# Fitting a minibinder to Mini-ribonuclease 3

How does a small protein grip a surface crowded with arginine and lysine? Their tips are charged, their stems are greasy, and water competes for every polar group. A mostly helical site on Mini-ribonuclease 3 from Bacillota poses this problem to a 94-residue minibinder.

Target sequence, possibly one domain of the protein: MEIQNVKALLIEGVQGGIKPNEVSSLALAYIGDAIYEIFVRTLVLSKGNAPVNKLHKQSKEYVNAKGQAEMYKVIAECFTEEEKAVFRRGRNAKSYTTPKNMDIADYRHATGLEALFGYLYLKGDMKRAIELFEKGVSAL

Starting binder: SLEFEIRDALEWISDIAAQARQGDREMEEEGVQIVASLARSNASTEYFRRLRRVLRDQLRRNRGSASAVRYLRNSLRILDRIEAAYEAAGGDNQ

A model of the two together, with the target as the first chain:
């Protein structure tokens, strides 16, 4: 039964049984990290095939917290009020562990952005998620 | 742009003020350090001056609302703490 939620989102492009408004901000960021990484890896591979270690190196510039925080600065002007609220809740989510070698502001902005991508995905709005990603990447 | 950074910082201050009202001192302290850290990438004197000016203007425009006045005065107190945290971390000598 739970596999039907996966099919609804990934094959049919519609919201499954997971209600994004009922998902915690950190859980939204959990799934949004994966969605964002799919976008980045697809983009990197599309620019040219390469040995896997080079693909990983190229994708790191987009998936590290600093890269995601820079994307935030570009796409924040485009947020709807709903999207801004999701981003801010994710940015403000209480974390029990913080990376020691990372700017805490960059980490918080990245977490907020991941929560937004997770929200849009679970809502069934991958078109909007890709639109925001495209705008952010175009500035890098 | 400095305008984006000011708007972003004002949103942080608004959230810090809400966390302080809820009694979440750990999140309040973290937020103060975050905004102080953001000041390092800007002309810090102008950054703090502009933040204070915006909050004082909002206070004047909202002087007829007791709840808004209380909220904005708390936001100014948080800004004072942010500036103090910035100076304690070395200020412009980074």
């Amino acid at each position: 039964m739970e596999i039907q939620n996966v099919k609804a989102l990934l094959i049919e492009g519609v919201q499954g049984g997971i209600k994004p408004n009922e998902v915690s901000s950190l859980a939204l960021a959990y799934i949004g990290d994966a969605i964002y990484e799919i976008f980045v890896r697809t983009l990197v591979l599309s620019k040219g095939n390469a040995p896997v270690n080079k693909l990983h190196k190229q994708s790191k510039e987009y998936v590290n917290a600093k890269g995601q925080a820079e994307m935030y600065k570009v796409i924040a002007e485009c947020f709807t009020e709903e999207e801004k609220a999701v981003f801010r809740r994710g940015r403000n989510a209480k974390s029990y562990t913080t990376p020691k070698n990372m700017d805490i502001a960059d980490y918080r902005h990245a977490t907020g952005l991941e929560a937004l991508f997770g929200y849009l995905y679970l809502k069934g709005d991958m078109k909007r998620a890709i639109e925001l990603f495209e705008k952010g990447v175009s500035a890098l | 742009s400095l305008e984006f950074e000011i708007r972003d910082a004002l949103e942080w201050i608004s959230d810090i003020a809400a966390q302080a009202r809820q009694g979440d001192r750990e999140m309040e302290e973290e937020g103060v350090q975050i905004v102080a850290s953001l000041a390092r990438s800007n002309a810090s004197t102008e950054y703090f001056r502009r933040l204070r000016r915006v909050l004082r203007d909002q206070l004047r425009r909202n002087r007829g609302s007791a709840s808004a006045v209380r909220y904005l005065r708390n936001s100014l107190r948080i800004l004072d703490r942010i500036e103090a945290a910035y100076e304690a971390a070395g200020g412009d000598n980074q």

All structures and outcomes here are computed, with each edit's effect inferred from a modelled interface rather than measured. Each mutant is made from the parent, the best design so far, and edits always refer to the binder.

## R7L/E11Y

On binder helix 1, R7 forms a salt bridge with target E77, while E11 pairs with target K84 and touches R88. What does R7L/E11Y do to binding?

Prediction: It greatly impairs binding, and no reliable pose emerges. Lost charge pairing is a plausible cause, though neither edit can be blamed alone.

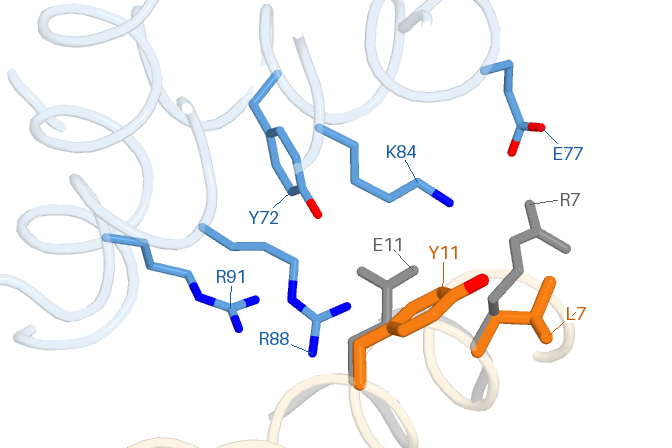
R7L/E11Y laid onto the parent's pose near target E77, K84 and R88, with old side chains gray, new ones orange and target residues blue. In every panel, a dashed line is a polar contact in that particular model; the text counts only contacts that most of the models share.

## D15E

D15, on helix 1, pairs with target R88 and R91 and hydrogen-bonds to N92. Does D15E gain or lose affinity?

Prediction: It loses a great deal, and its placement becomes uncertain. The charge is unchanged, so the extra methylene probably misaligns the carboxylate.

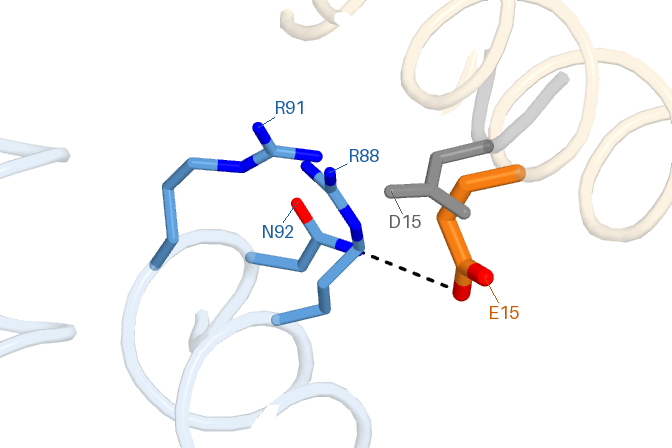
D15E beside target R88, R91 and N92.

## W12T

W12, on helix 1, lies against target R91 and R108 and hydrogen-bonds to H109. Is W12T at least as good as the parent?

Prediction: No, it falls short, with no dependable pose. Threonine may be too short to reach these partners.

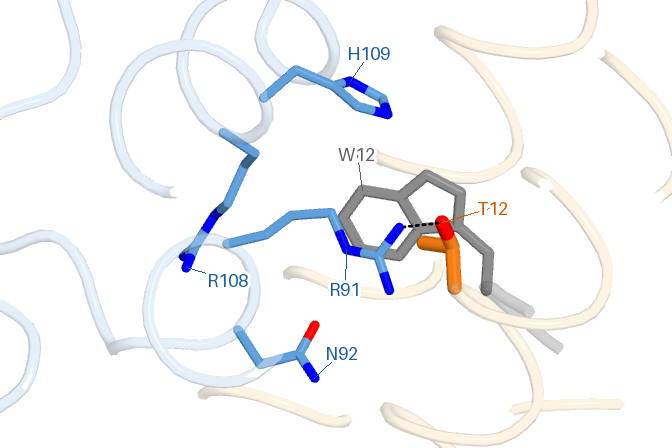
W12T among target R91, R108 and H109.

## L38D

L38, on helix 2, rests on target A105. Is L38D a stronger or weaker binder than the parent?

Prediction: Weaker, and it cannot be docked with confidence. A carboxylate is likely a poor partner for alanine's methyl group.

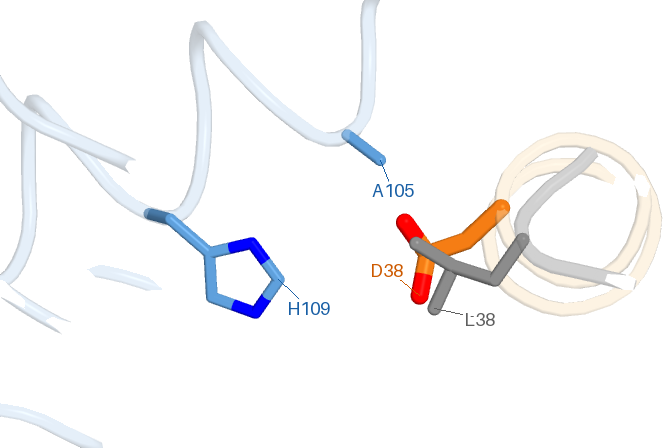
L38D near target A105 and H109.

## F4W/E30D

F4, on helix 1, nestles against target Y72, K73 and A76, while E30, on helix 2, pairs with target R108. Does F4W/E30D lose or gain affinity?

Prediction: It loses affinity sharply and has no convincing pose. The larger ring may not fit, but this mutant alone cannot separate the edits.

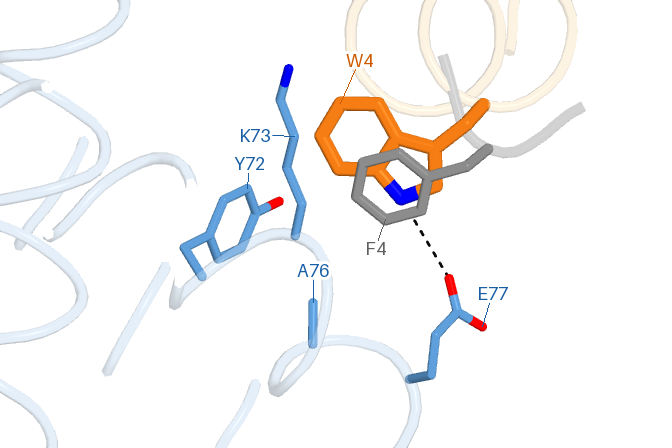
F4W beside target Y72, K73 and A76.

## W12E

The parent is still the starting design, with W12 touching target R91, R108 and H109. What does W12E do to binding?

Prediction: It enhances binding and becomes the parent. E12 keeps a hydrogen bond to H109 and forms salt bridges with both arginines, which likely explains the gain. Elsewhere, binder R7 loses its pairing with target E77, and binder F4 trades target Y72 and K73 for E77.

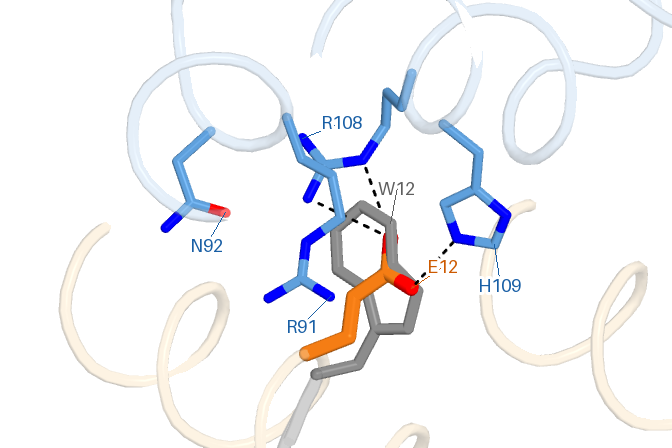
W12E among target R91, R108 and H109.

## S37N

S37, on helix 2, hydrogen-bonds to target D103. Does S37N gain or lose affinity?

Prediction: It loses affinity. N37 keeps the bond and adds contact with target A105, so the contacts do not explain the loss.

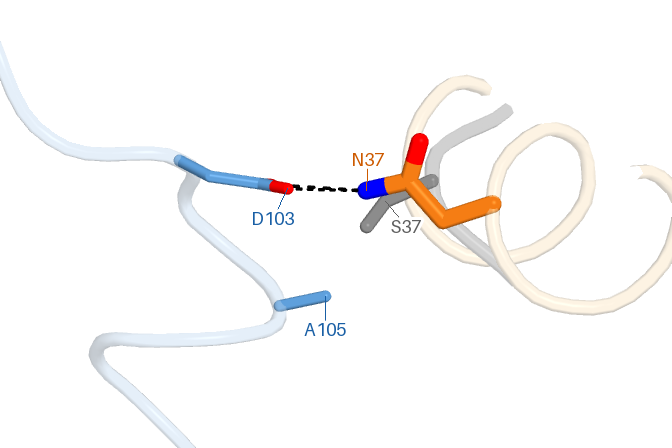
S37N beside target D103 and A105.

## F4V

Binder F4 now leans on target A76 and E77. Does F4V at least match the parent?

Prediction: No, it falls far short and lacks a trustworthy pose. Valine probably cannot cover the surface that the ring does.

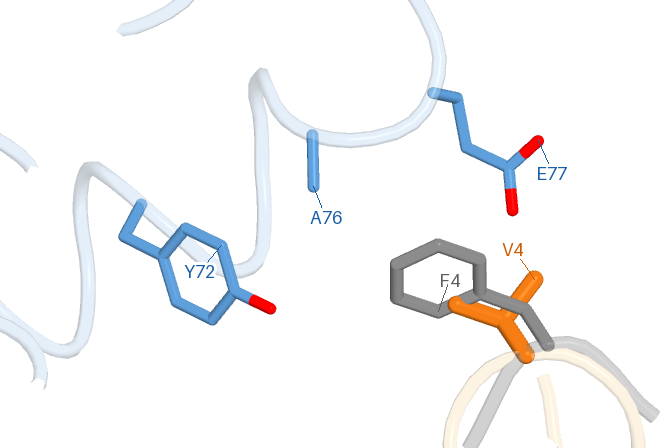
F4V near target Y72, A76 and E77.

## D8F/E11R

On helix 1, D8 hydrogen-bonds to target Y72 and pairs with R91, while E11 pairs with target K84. Is D8F/E11R stronger or weaker than the parent?

Prediction: Much weaker, with its position unresolved. Removing two acids and adding a positive charge likely clashes with this basic patch, though each edit's share is unknown.

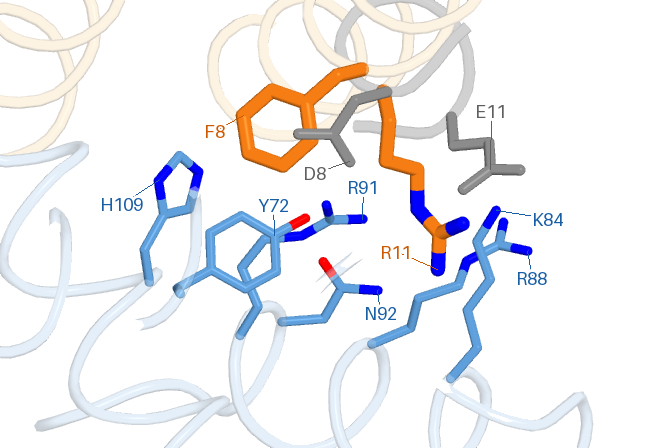
D8F/E11R laid onto the parent's pose near target Y72, K84, R88 and R91.

## E12M/A17V

Binder E12 bridges target R91 and R108, while A17, also on helix 1, has no consistent target contact. Does E12M/A17V lose or gain affinity?

Prediction: It gains affinity, and both edits carry forward. M12 lies against target R91, R108 and H109, while V17 still lacks a steady partner. Binder F4 returns to target Y72 and K73, and binder E5 pairs with that lysine. Methionine may suit the arginines' greasy stems, but an indirect contribution from V17 remains possible.

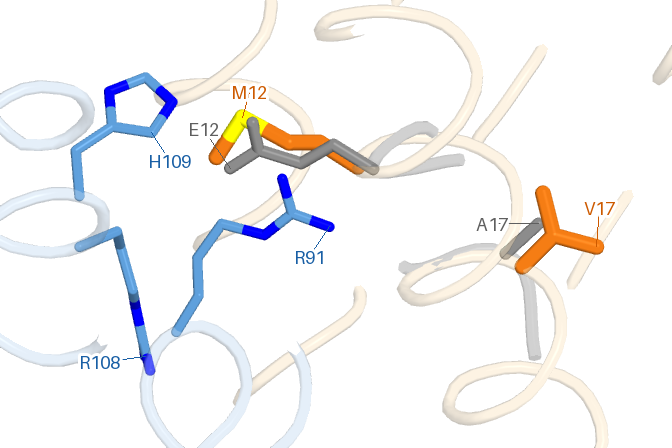
E12M/A17V with target R91, R108 and H109.

## I34V

I34, on helix 2, sits against target I104. What does I34V do to binding?

Prediction: It leaves binding about unchanged, and the parent stays. V34 still meets I104 and also touches target R108, so one methyl group seems dispensable.

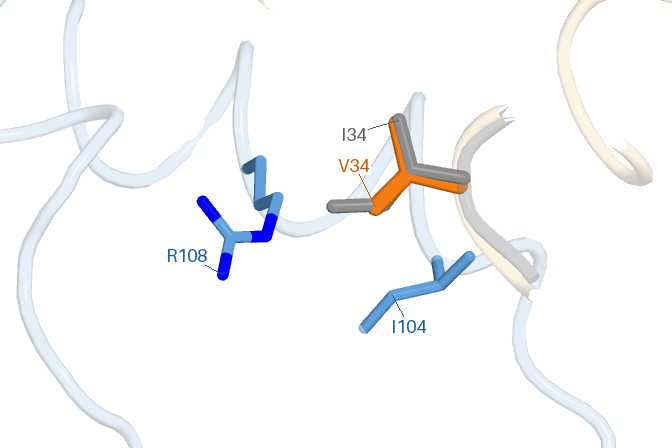
I34V beside target I104 and R108.

## F4Y

Binder F4 again covers target Y72, K73 and A76. Does F4Y gain or lose affinity?

Prediction: It loses heavily, leaving no credible pose. The added hydroxyl may be crowded, or buried without a partner.

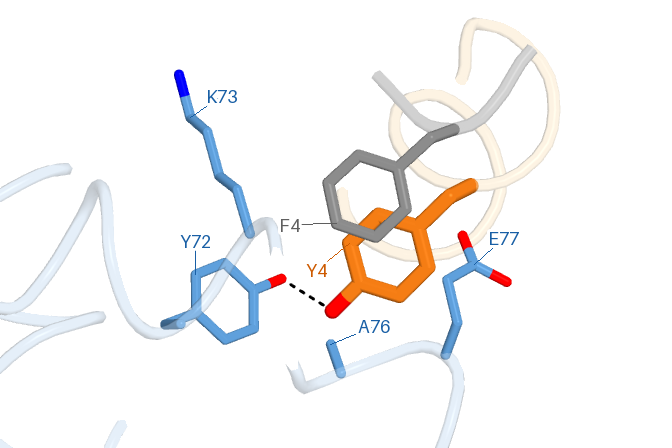
F4Y beside target Y72, K73 and A76.

## D15F/L38M

Binder D15 engages target R88, R91 and N92, and binder L38 touches target A105. Does D15F/L38M clear the bar set by the parent?

Prediction: No, it falls far below, and its docking is uncertain. Losing the aspartate's salt bridges is the likelier cause, although L38M is not tested alone.

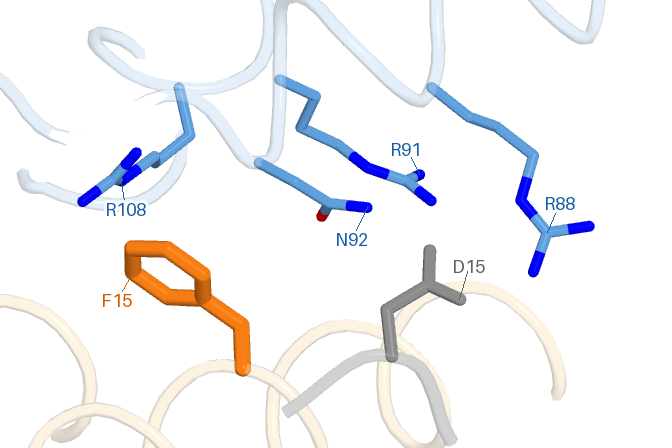
D15F laid onto the parent's pose near target R88, R91 and N92.

## S41N

S41, on helix 2, only grazes target D103. Is S41N stronger or weaker than the parent?

Prediction: Stronger, and it becomes the parent. N41 hydrogen-bonds to D103, probably because the longer side chain spans a gap that serine cannot.

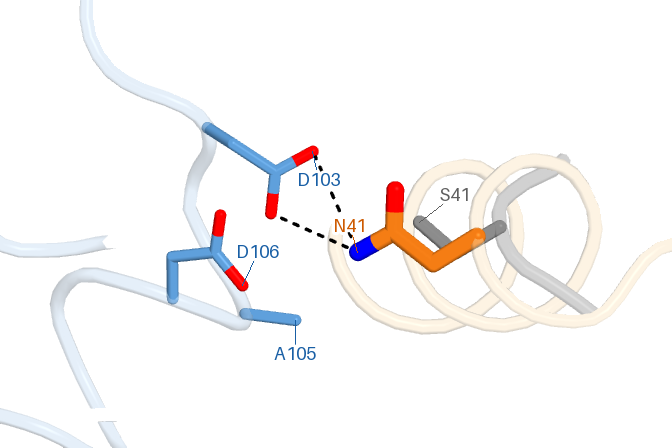
S41N near target D103, A105 and D106.

## E30Y

Binder E30 rests on target I104 and pairs with R108. Does E30Y lose or gain affinity?

Prediction: It loses affinity steeply. Y30 touches both residues and hydrogen-bonds to target T98, but the salt bridge disappears and binder I34 leaves I104. The new bond apparently cannot repay those losses.

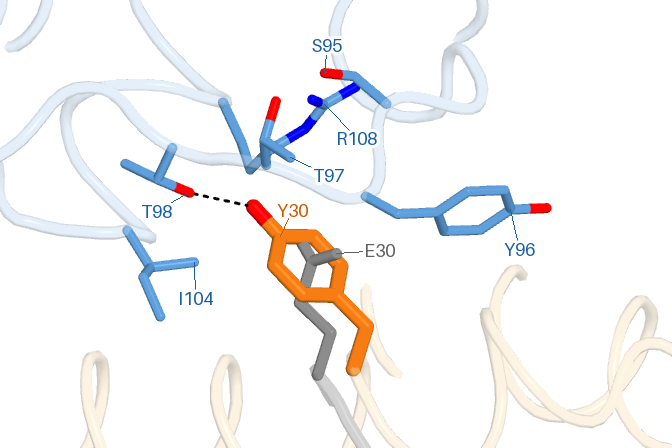
E30Y near target T98, I104 and R108.

## I34A

Binder I34 makes a nonpolar contact with target I104. What does I34A do to binding?

Prediction: It impairs binding. A34 merely brushes target I104, A105 and R108, and binder S37 loses its bond to target D103. Alanine seems too small for a space that valine fills adequately.

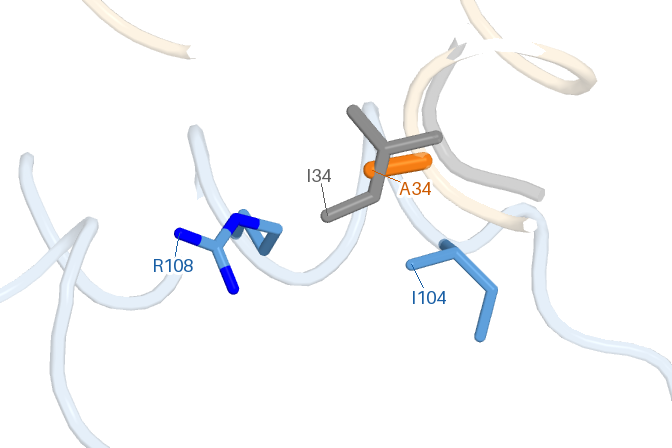
I34A beside target I104 and R108.

## E30D

The parent retains E30 against target I104 and R108. Does E30D alone gain or lose affinity?

Prediction: Neither; affinity is roughly conserved, and the parent stays. D30 keeps both the packing and the salt bridge, so charge seems to matter more than length. This points to F4W as the problem in F4W/E30D, although that mutant has a different parent.

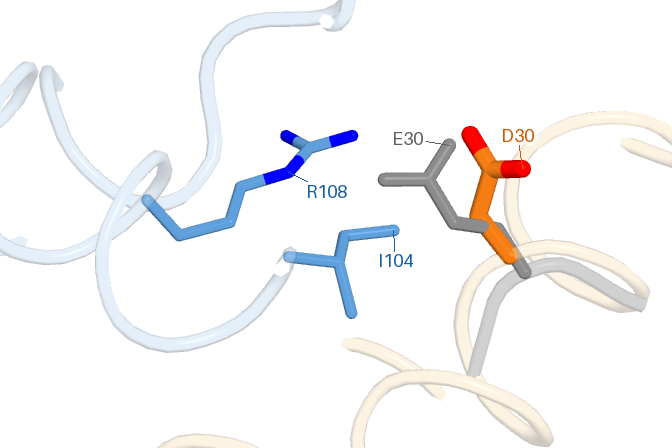
E30D beside target I104 and R108.

## W12M/A17V/S41N

Which design comes out best? The one carrying W12M/A17V/S41N has a confidently modelled interface and is predicted to bind far better than the start.

Final binder: SLEFEIRDALEMISDIVAQARQGDREMEEEGVQIVASLARNNASTEYFRRLRRVLRDQLRRNRGSASAVRYLRNSLRILDRIEAAYEAAGGDNQ

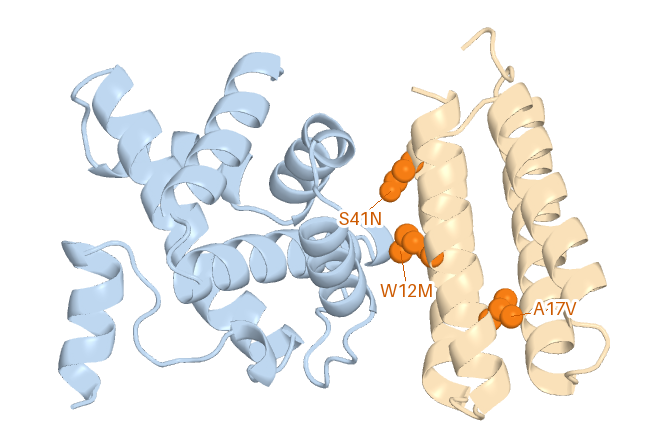
The final complex, target pale blue and binder pale orange, with the W12M/A17V/S41N side chains as orange spheres.

## What does this target want from a binder?

The predictions favor acids facing the target's arginines, supported by closely fitted nonpolar groups. On binder helix 1, D8, E11 and D15 gather around target R88 and R91, with aspartate strongly preferred to glutamate at 15. Position 4 favors phenylalanine against target Y72, K73 and A76. Position 12 favors a flexible side chain that reaches target R91 and R108: glutamate improves on tryptophan, and methionine, tested only alongside V17, does better still.

On helix 2, the predictions favor either acid at 30 for target R108, isoleucine or valine at 34 for target I104, and leucine at 38 for target A105. Serine at 37 and asparagine at 41 supply hydrogen bonds to target D103.

They disfavor valine or tyrosine at 4, and probably tryptophan too, along with short side chains such as T12 and A34, asparagine at 37 and aspartate at 38. Every mutant that trades an interface acid for an aromatic ring is predicted to bind far more weakly, though only E30Y tests that trade alone.